Shaping a minibinder against a SnoaL-like protein

A tyrosine stood out on the surface of the target, a SnoaL-like domain-containing protein from Burkholderia. Set in a helix between an alanine and a leucine, it offered both an aromatic ring and a hydroxyl. All structures here were computed, and every verdict on binding rested on those models, with nothing measured.

The target sequence was: MTPQETIDRMEIQDLLTRYCHAVDRHDWHEFERLFAANATLDYTAFGGPAGSRAEIAAYLEHVTSAMRGTQHTISTSLLIVDGDAATARTAGQAMMISAGEAGDDRVCFVGLWYRDLLVRTECGWRIQRRTQERSWMHNAPPVTAS

The 64-residue starting binder was: SEEEARLRVKELIGNKDVEVEPLFKSDSTGRVYYVAYKYNDKGDKVFLFFFYFDDNGTPYVFFI

Predicted structure:
């Protein structure tokens, strides 16, 4: 592994981490530092839309605003860096928090993978293409789900 | 429609106290996403789930 590849891997890991914080803090302008301007995002595995970074940010704003809070976590990223391009397959978990019957926290857990194509830009690494992959769910409502 | 969506949700969960509102419409597909919730005895809004209707009219529950 070259020194440059080491730096690239660290920057990509930081970028993937910052996505989780951006969503949980509703910091949608941060998407401009996370995704390329022409990025495509496919959130259909969990029933969301597919579209631009702006379309997905708007979708996420509406969905997360309906809840008491969210917490996204990631781990176990498999990175392949090839010059100015990289791919990542990252395990993720999302905790979706709402009010329970007694006013306590009710938590729904979602397990997923992010599959990312990343490119080096003049301003640093950016996600060019992202796809969600459904893995598991816990404490979901007892209704028909796909 | 909102009323149609509310009736479908009530059938799925068997709870007549469920409220349904449109949440978001995709500009690219025109798909409308809905939120289902109810109020508890304290008046707090209790989120239940999100859903949309597929092209066949079948409800699909989703999470982020």
């Amino acid at each position: 592994m070259t020194p440059q590849e080491t730096i690239d891997r660290m920057e990509i890991q930081d970028l993937l981490t910052r996505y989780c914080h951006a969503v949980d803090r509703h910091d949608w302008h941060e998407f401009e530092r996370l995704f390329a301007a022409n990025a495509t995002l496919d959130y259909t595995a969990f029933g969301g839309p597919a579209g631009s970074r702006a379309e997905i940010a708007a979708y996420l704003e509406h969905v997360t605003s309906a809840m008491r809070g969210t917490q996204h976590t990631i781990s176990t990223s498999l990175l392949i860096v090839d010059g100015d391009a990289a791919t990542a397959r990252t395990a993720g978990q999302a905790m979706m928090i709402s009010a329970g019957e007694a006013g306590d926290d009710r938590v729904c857990f979602v397990g997923l993978w992010y599959r990312d194509l990343l490119v080096r830009t003049e301003c640093g690494w950016r996600i060019q293409r992202r796809t969600q992959e459904r893995s598991w769910m816990h404490n979901a409502p007892p209704v028909t789900a796909s | 429609s909102e009323e149609e969506a509310r009736l479908r949700v009530k059938e799925l969960i068997g709870n007549k106290d469920v409220e349904v509102e449109p949440l978001f419409k995709s500009d690219s597909t025109g798909r409308v996403y809905y939120v289902a919730y109810k109020y508890n005895d304290k008046g707090d809004k209790v989120f239940l789930f999100f859903f949309y209707f597929d092209d066949n009219g079948t409800p699909y529950v989703f999470f982020i």

The starting binder had no reliable docked position. A script made each mutant from the running best, and edits were carried forward only when they improved the prediction.

The pair V61A and F63G was flagged as probably looser in binding than the starting design. Both edits removed hydrophobic bulk near the binder's C-terminus. Neither design docked convincingly, so no contacts could explain the difference.

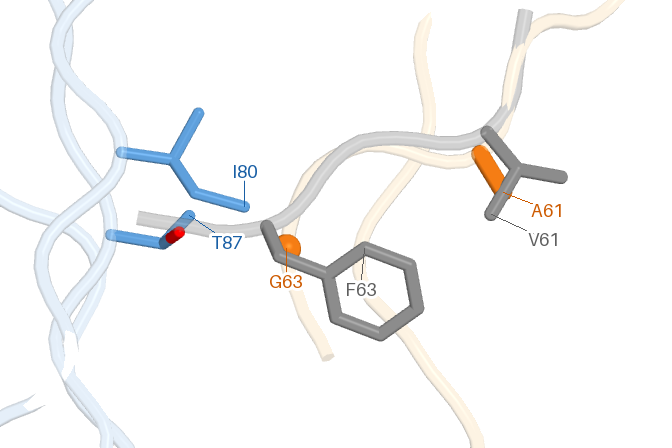
F63G and V61A near target I80 and T87, with the old binder laid onto the new pose, old side chains gray, new ones orange and target residues blue. Each close-up shows one of several predicted models, with close polar atoms joined by dashes; a bond that most other predictions lack is treated as absent in the text.

K38R with V61L seemed to enhance predicted affinity greatly, and this mutant became the running best. A credible complex appeared, in which R38, on the binder's second strand, formed a salt bridge with target E101, while L61, on the fourth, packed against target V143. Both pairings were chemically apt, but their contributions could not be separated.

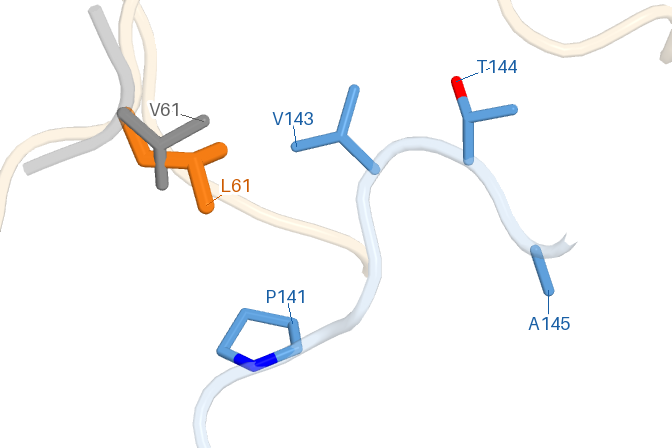
V61L with target P141, V143, T144 and A145.

Introducing I13L and N15D brought a decline in predicted binding. In the binder's helix, I13 had rested on target V143, whereas leucine found no lasting partner. Loop position 15 made no steady contact before or after. Binder I64 also lost its backbone hydrogen bond to target Q132, suggesting a disturbance beyond the edited positions.

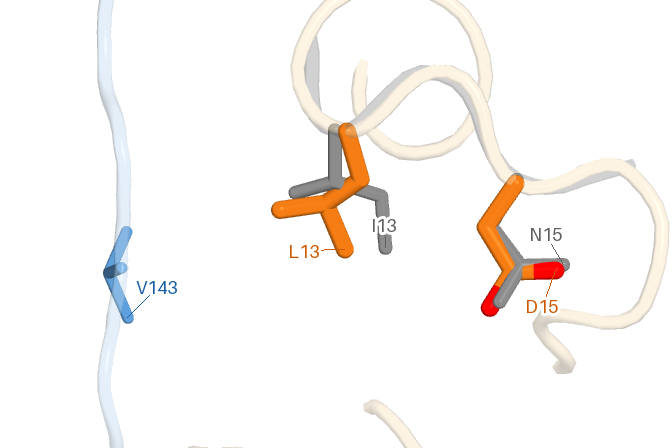
I13L and N15D with target V143.

Put simply, L7R, I13L, F24Y and P59L made the binder stick more tightly in the model, and all four were kept. On the first strand, F24 had lain against target E55, A58 and Y59. Tyrosine preserved the packing on A58 and Y59 and added a hydrogen bond to the E55 backbone, a plausible use of its hydroxyl. Binder R7 made no steady contact, while L13 and L59 only grazed target V143 and S146, respectively. Elsewhere, binder L12 gained packing on target V143, and binder L23 on target A66. No single edit could claim the gain.

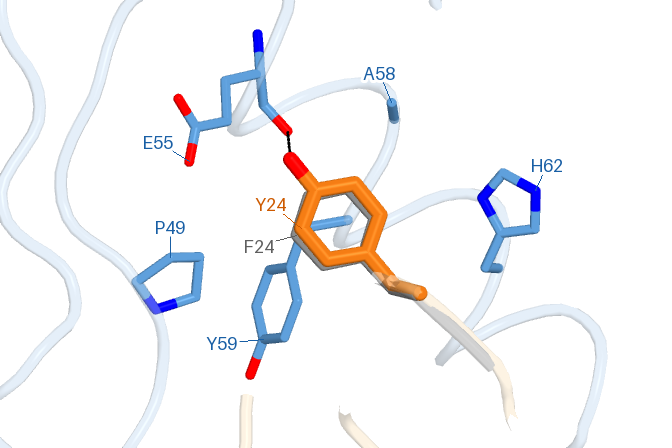
F24Y with target P49, E55, A58, Y59 and H62.

The pair S26D and D44R was flagged as probably tighter than the running best, and replaced it. Binder position 26 traded a hydrogen bond to target E55 for packing on target P49. On the third strand, D44 had lacked a partner, but the longer arginine reached target A102 and G103. Binder Y33 also gained hydrogen bonds to the backbone of target G47 and G48, and binder F63 met target V110, so the benefit may have been partly indirect.

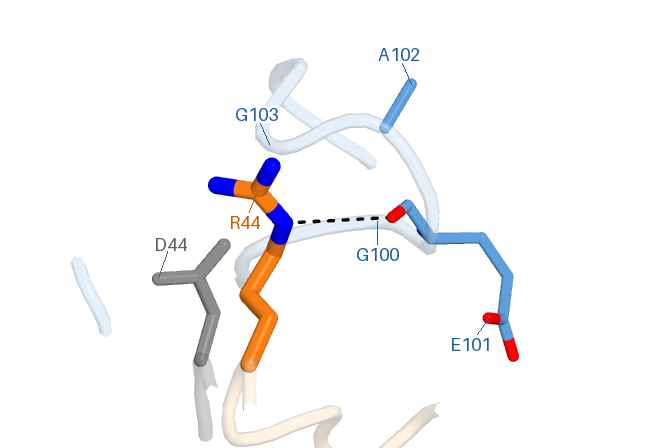
D44R with target G100, E101, A102 and G103.

K16P with S28R seemed to leave predicted affinity intact. Proline gave up the lysine's glancing contact with target A145 and S146. Binder loop position 28, previously unengaged, now packed on target G51 and formed a salt bridge with target E55. Such exposed charge pairs often yield little, because both partners must shed water.

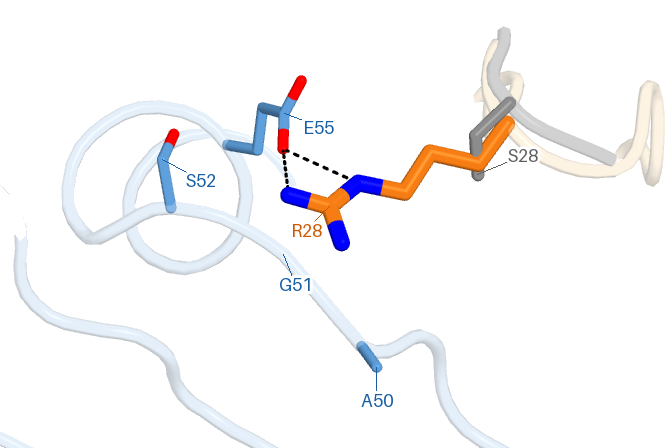
S28R with target A50, G51, S52 and E55.

Introducing S28R with V35A produced no real shift in predicted binding. This time the arginine merely brushed target A50 and G51, suggesting that its salt bridge was not dependable. Position 35, on the binder's second strand, had no steady target contact as valine or alanine.

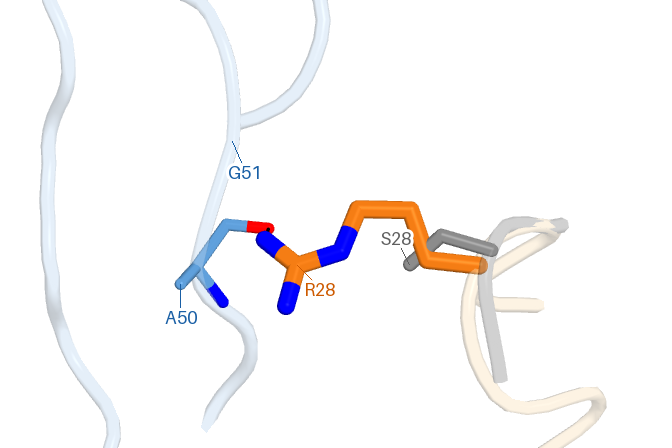
S28R with target A50 and G51.

In plain terms, N40Y, R44K, F50I and F63K made the binder stick far less tightly in the model, which no longer placed it reliably. Binder N40 had hydrogen-bonded to the backbone of target E101, and binder R44 had rested on the same loop. Binder F50, on the third strand, had covered target V63, A66, M67 and M96. Binder F63, in the terminal loop, had packed among target F46, M96, C108, V110, M137, A140 and P141. A charged lysine in those nonpolar surroundings was a likely culprit, though any of the four edits could have contributed.

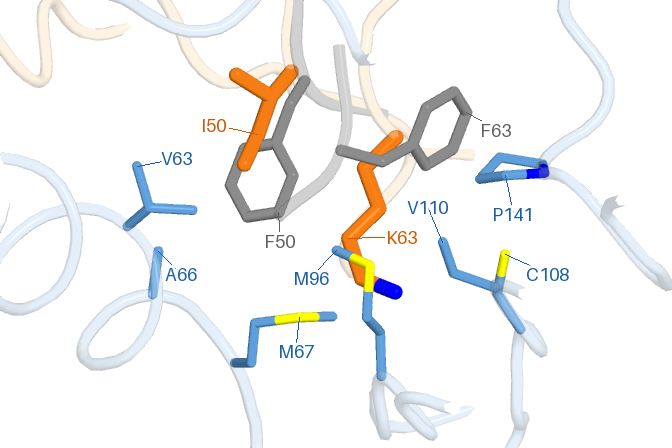
F63K and F50I overlaid on the earlier pose, with target V63, A66, M67, M96, C108, V110 and P141.

The pair L12Y and Y52S was flagged as probably indistinguishable in binding from the running best. Tyrosine extended the binder helix's contact from target V143 to T144 and A145, hydrogen-bonding to the T144 backbone. Serine abandoned target G47, but binder Y60 stepped in with packing and a hydrogen bond there. Binder Y33 lost its bonds to the target glycines, and binder F63 lost target V110. Gains and losses apparently cancelled.

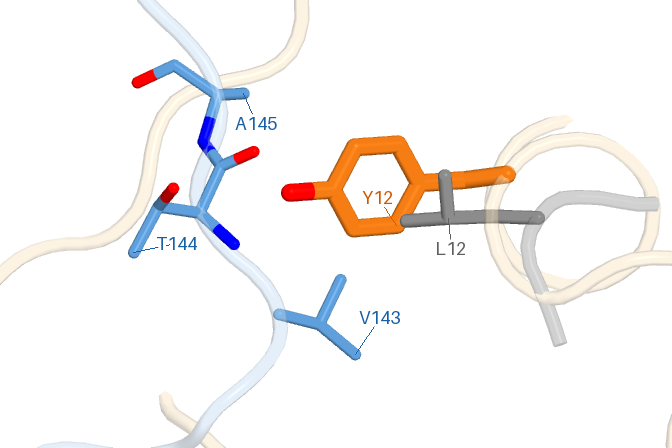
L12Y with target V143, T144 and A145.

L13I, Y24I, R38Q and Y52R seemed to diminish predicted affinity sharply. Binder I24 packed on target A58, Y59 and H62 but had no hydroxyl for the E55 backbone, and neutral Q38 lost the salt bridge to target E101. Binder R52 replaced packing on target G47 with a hydrogen bond to its backbone, while I13 lost its faint touch on the target's tail. The contacts of binder D26 with target P49 and the hydrogen bonds of binder Y33 also went. The combined loss of polar anchors probably mattered.

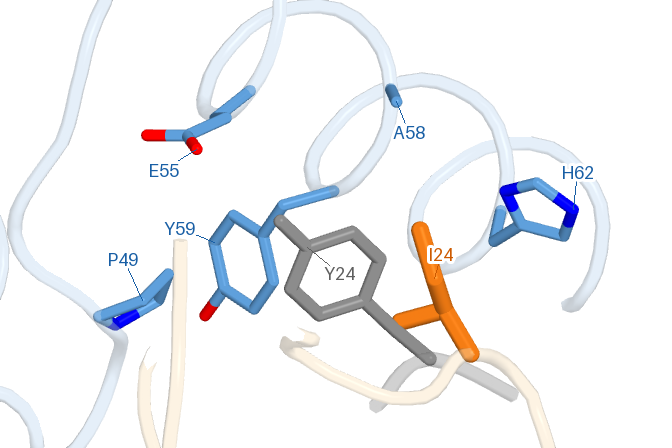
Y24I with target P49, E55, A58, Y59 and H62.

Introducing L23A, D26R, F50I and F62W brought a steep decline in predicted binding and left no dependable complex. Binder L23, F50 and F62 had all converged on target V63, with F62 also touching target G47 and Y59. Shrinking two of these side chains and enlarging the third may have spoiled their shared fit. The charge reversal at binder position 26, beside target P49, was another possible cause.

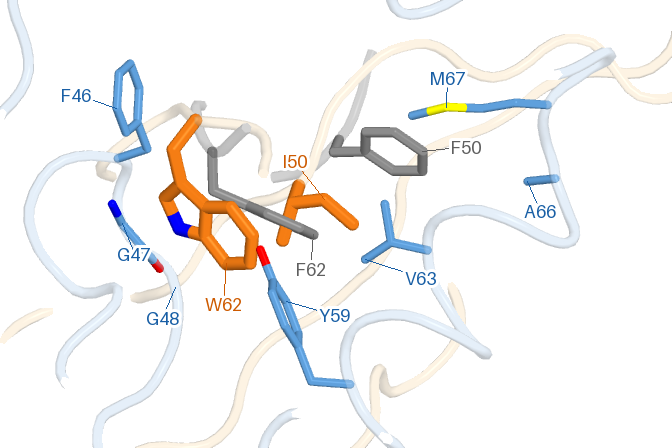
F62W and F50I with target F46, G47, G48, Y59, V63, A66 and M67.

Put simply, Y33W and F63Y made the binder stick much less tightly in the model, and its placement became uncertain. Binder Y33 had packed on target G48, P49 and Y59 while hydrogen-bonding to the glycine backbone, a geometry that bulkier tryptophan was unlikely to reproduce. Tyrosine at binder position 63 would have brought a hydroxyl into a largely nonpolar pocket. Either edit could have been responsible.

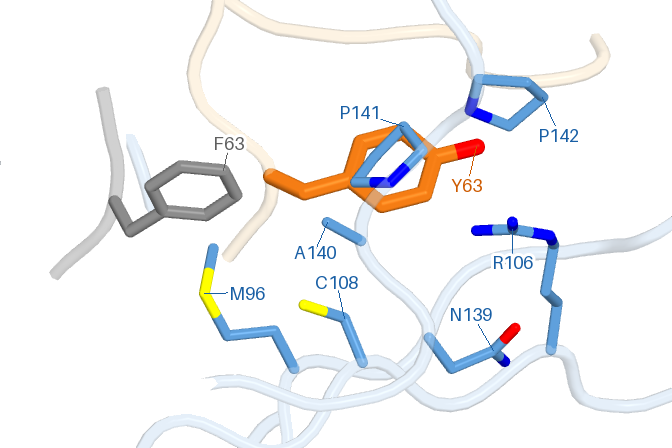
F63Y overlaid on the earlier pose, with target M96, R106, C108, N139, A140, P141 and P142.

The pair K16A and F50D was flagged as probably far looser than the running best, without a trustworthy docking. Binder K16 had only skimmed the target's tail, and proline there had been tolerated. Suspicion therefore fell on F50D, which put a carboxylate where a ring had covered the hydrophobic patch of target V63, A66, M67 and M96.

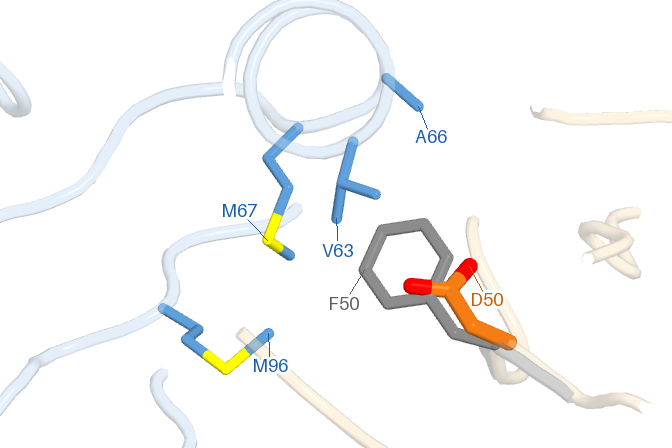
F50D overlaid on the earlier pose, with target V63, A66, M67 and M96.

V46H with I64V seemed to diminish predicted affinity. Histidine, on the binder's third strand, kept contact with target E101 and added G100. At the binder's C-terminus, the shorter valine retained target V63 and M96 and touched T64, but lost Y59, L60 and the backbone bond to Q132. Binder F63 slipped from target V110 and P141, and binder R44 from target A102, consistent with a less well seated interface.

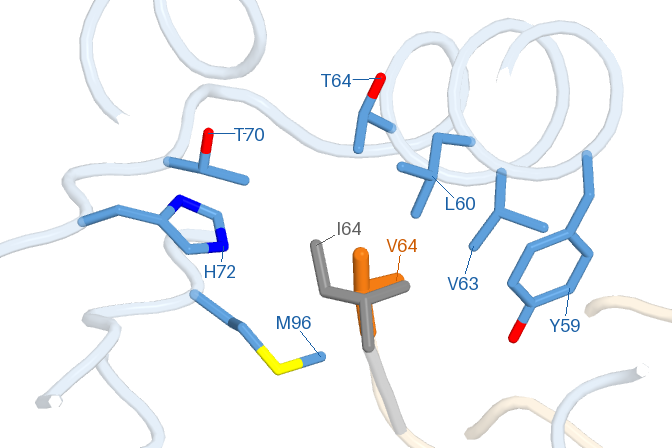
I64V with target Y59, L60, V63, T64, T70, H72 and M96.

Introducing V46R and F62M caused a large decline in predicted binding, with no reliable complex to inspect. Binder V46 had packed on target E101, and an arginine's complementary charge did not rescue this mutant. Flexible methionine may have been a poor substitute for the flat ring of binder F62 against target G47, Y59 and V63.

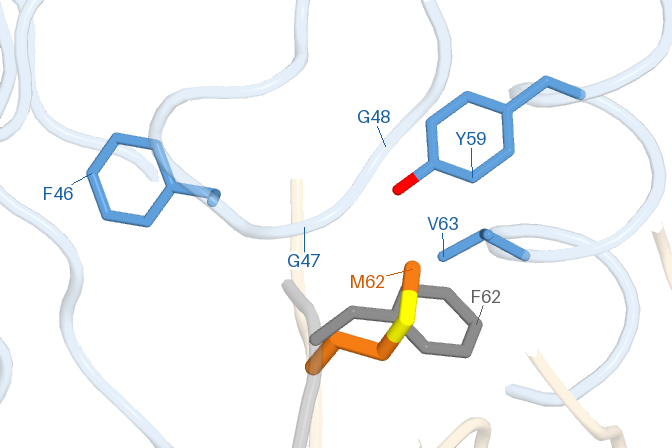
F62M with target F46, G47, G48, Y59 and V63.

In short, F49L and I64Q made the binder stick far less tightly in the model, leaving its position unresolved. Binder F49 had lain against target P141, a favorable pairing of ring and proline. Binder I64 had nestled among target Y59, L60, V63 and M96, where a polar amide was probably ill suited.

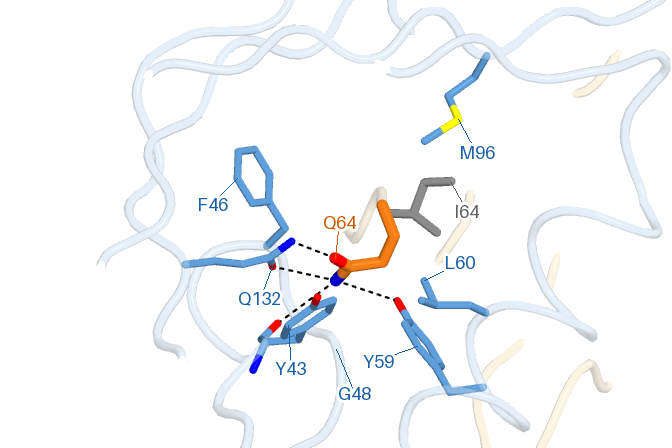
I64Q with target Y43, F46, G48, Y59, L60, M96 and Q132.

The best design overall was the mutant that added S26D and D44R, and it also carried L7R, I13L, F24Y, K38R, P59L and V61L. It had a confidently modelled interface and was predicted to bind far better than the start.

Its sequence was: SEEEARRRVKELLGNKDVEVEPLYKDDSTGRVYYVAYRYNDKGRKVFLFFFYFDDNGTLYLFFI

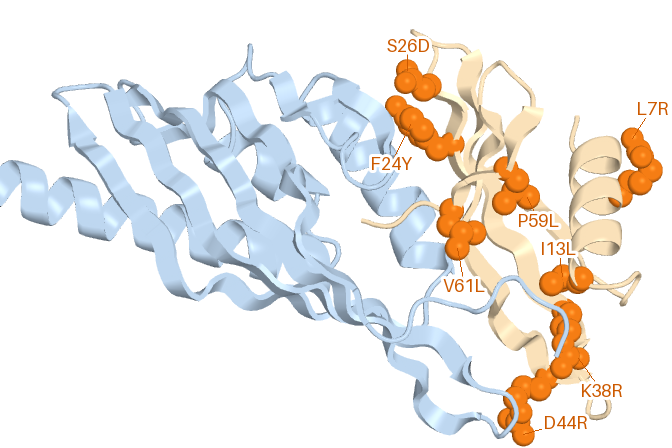
The final complex, with the target pale blue, the binder pale orange and side chains differing from the start as orange spheres.

The predictions favored a hydrophobic center: binder F50, F62, F63 and I64 against the surface formed by target F46, Y59, L60, V63, M67 and M96, with F63 and I64 also making backbone hydrogen bonds to target F46 and Q132. Around it, they favored binder tyrosines at 24 and 33 to pack on target Y59 and bond to nearby backbone, arginines at 38 and 44 along the target's E101 loop, phenylalanine at 49 against target P141, and leucine at 61 against target V143. Added contacts from binder positions 12 and 28 brought no net gain. Although edits were never tested singly, the models argued against putting charged, polar, smaller or bulkier side chains in the hydrophobic center, and against stripping away several surrounding polar anchors together.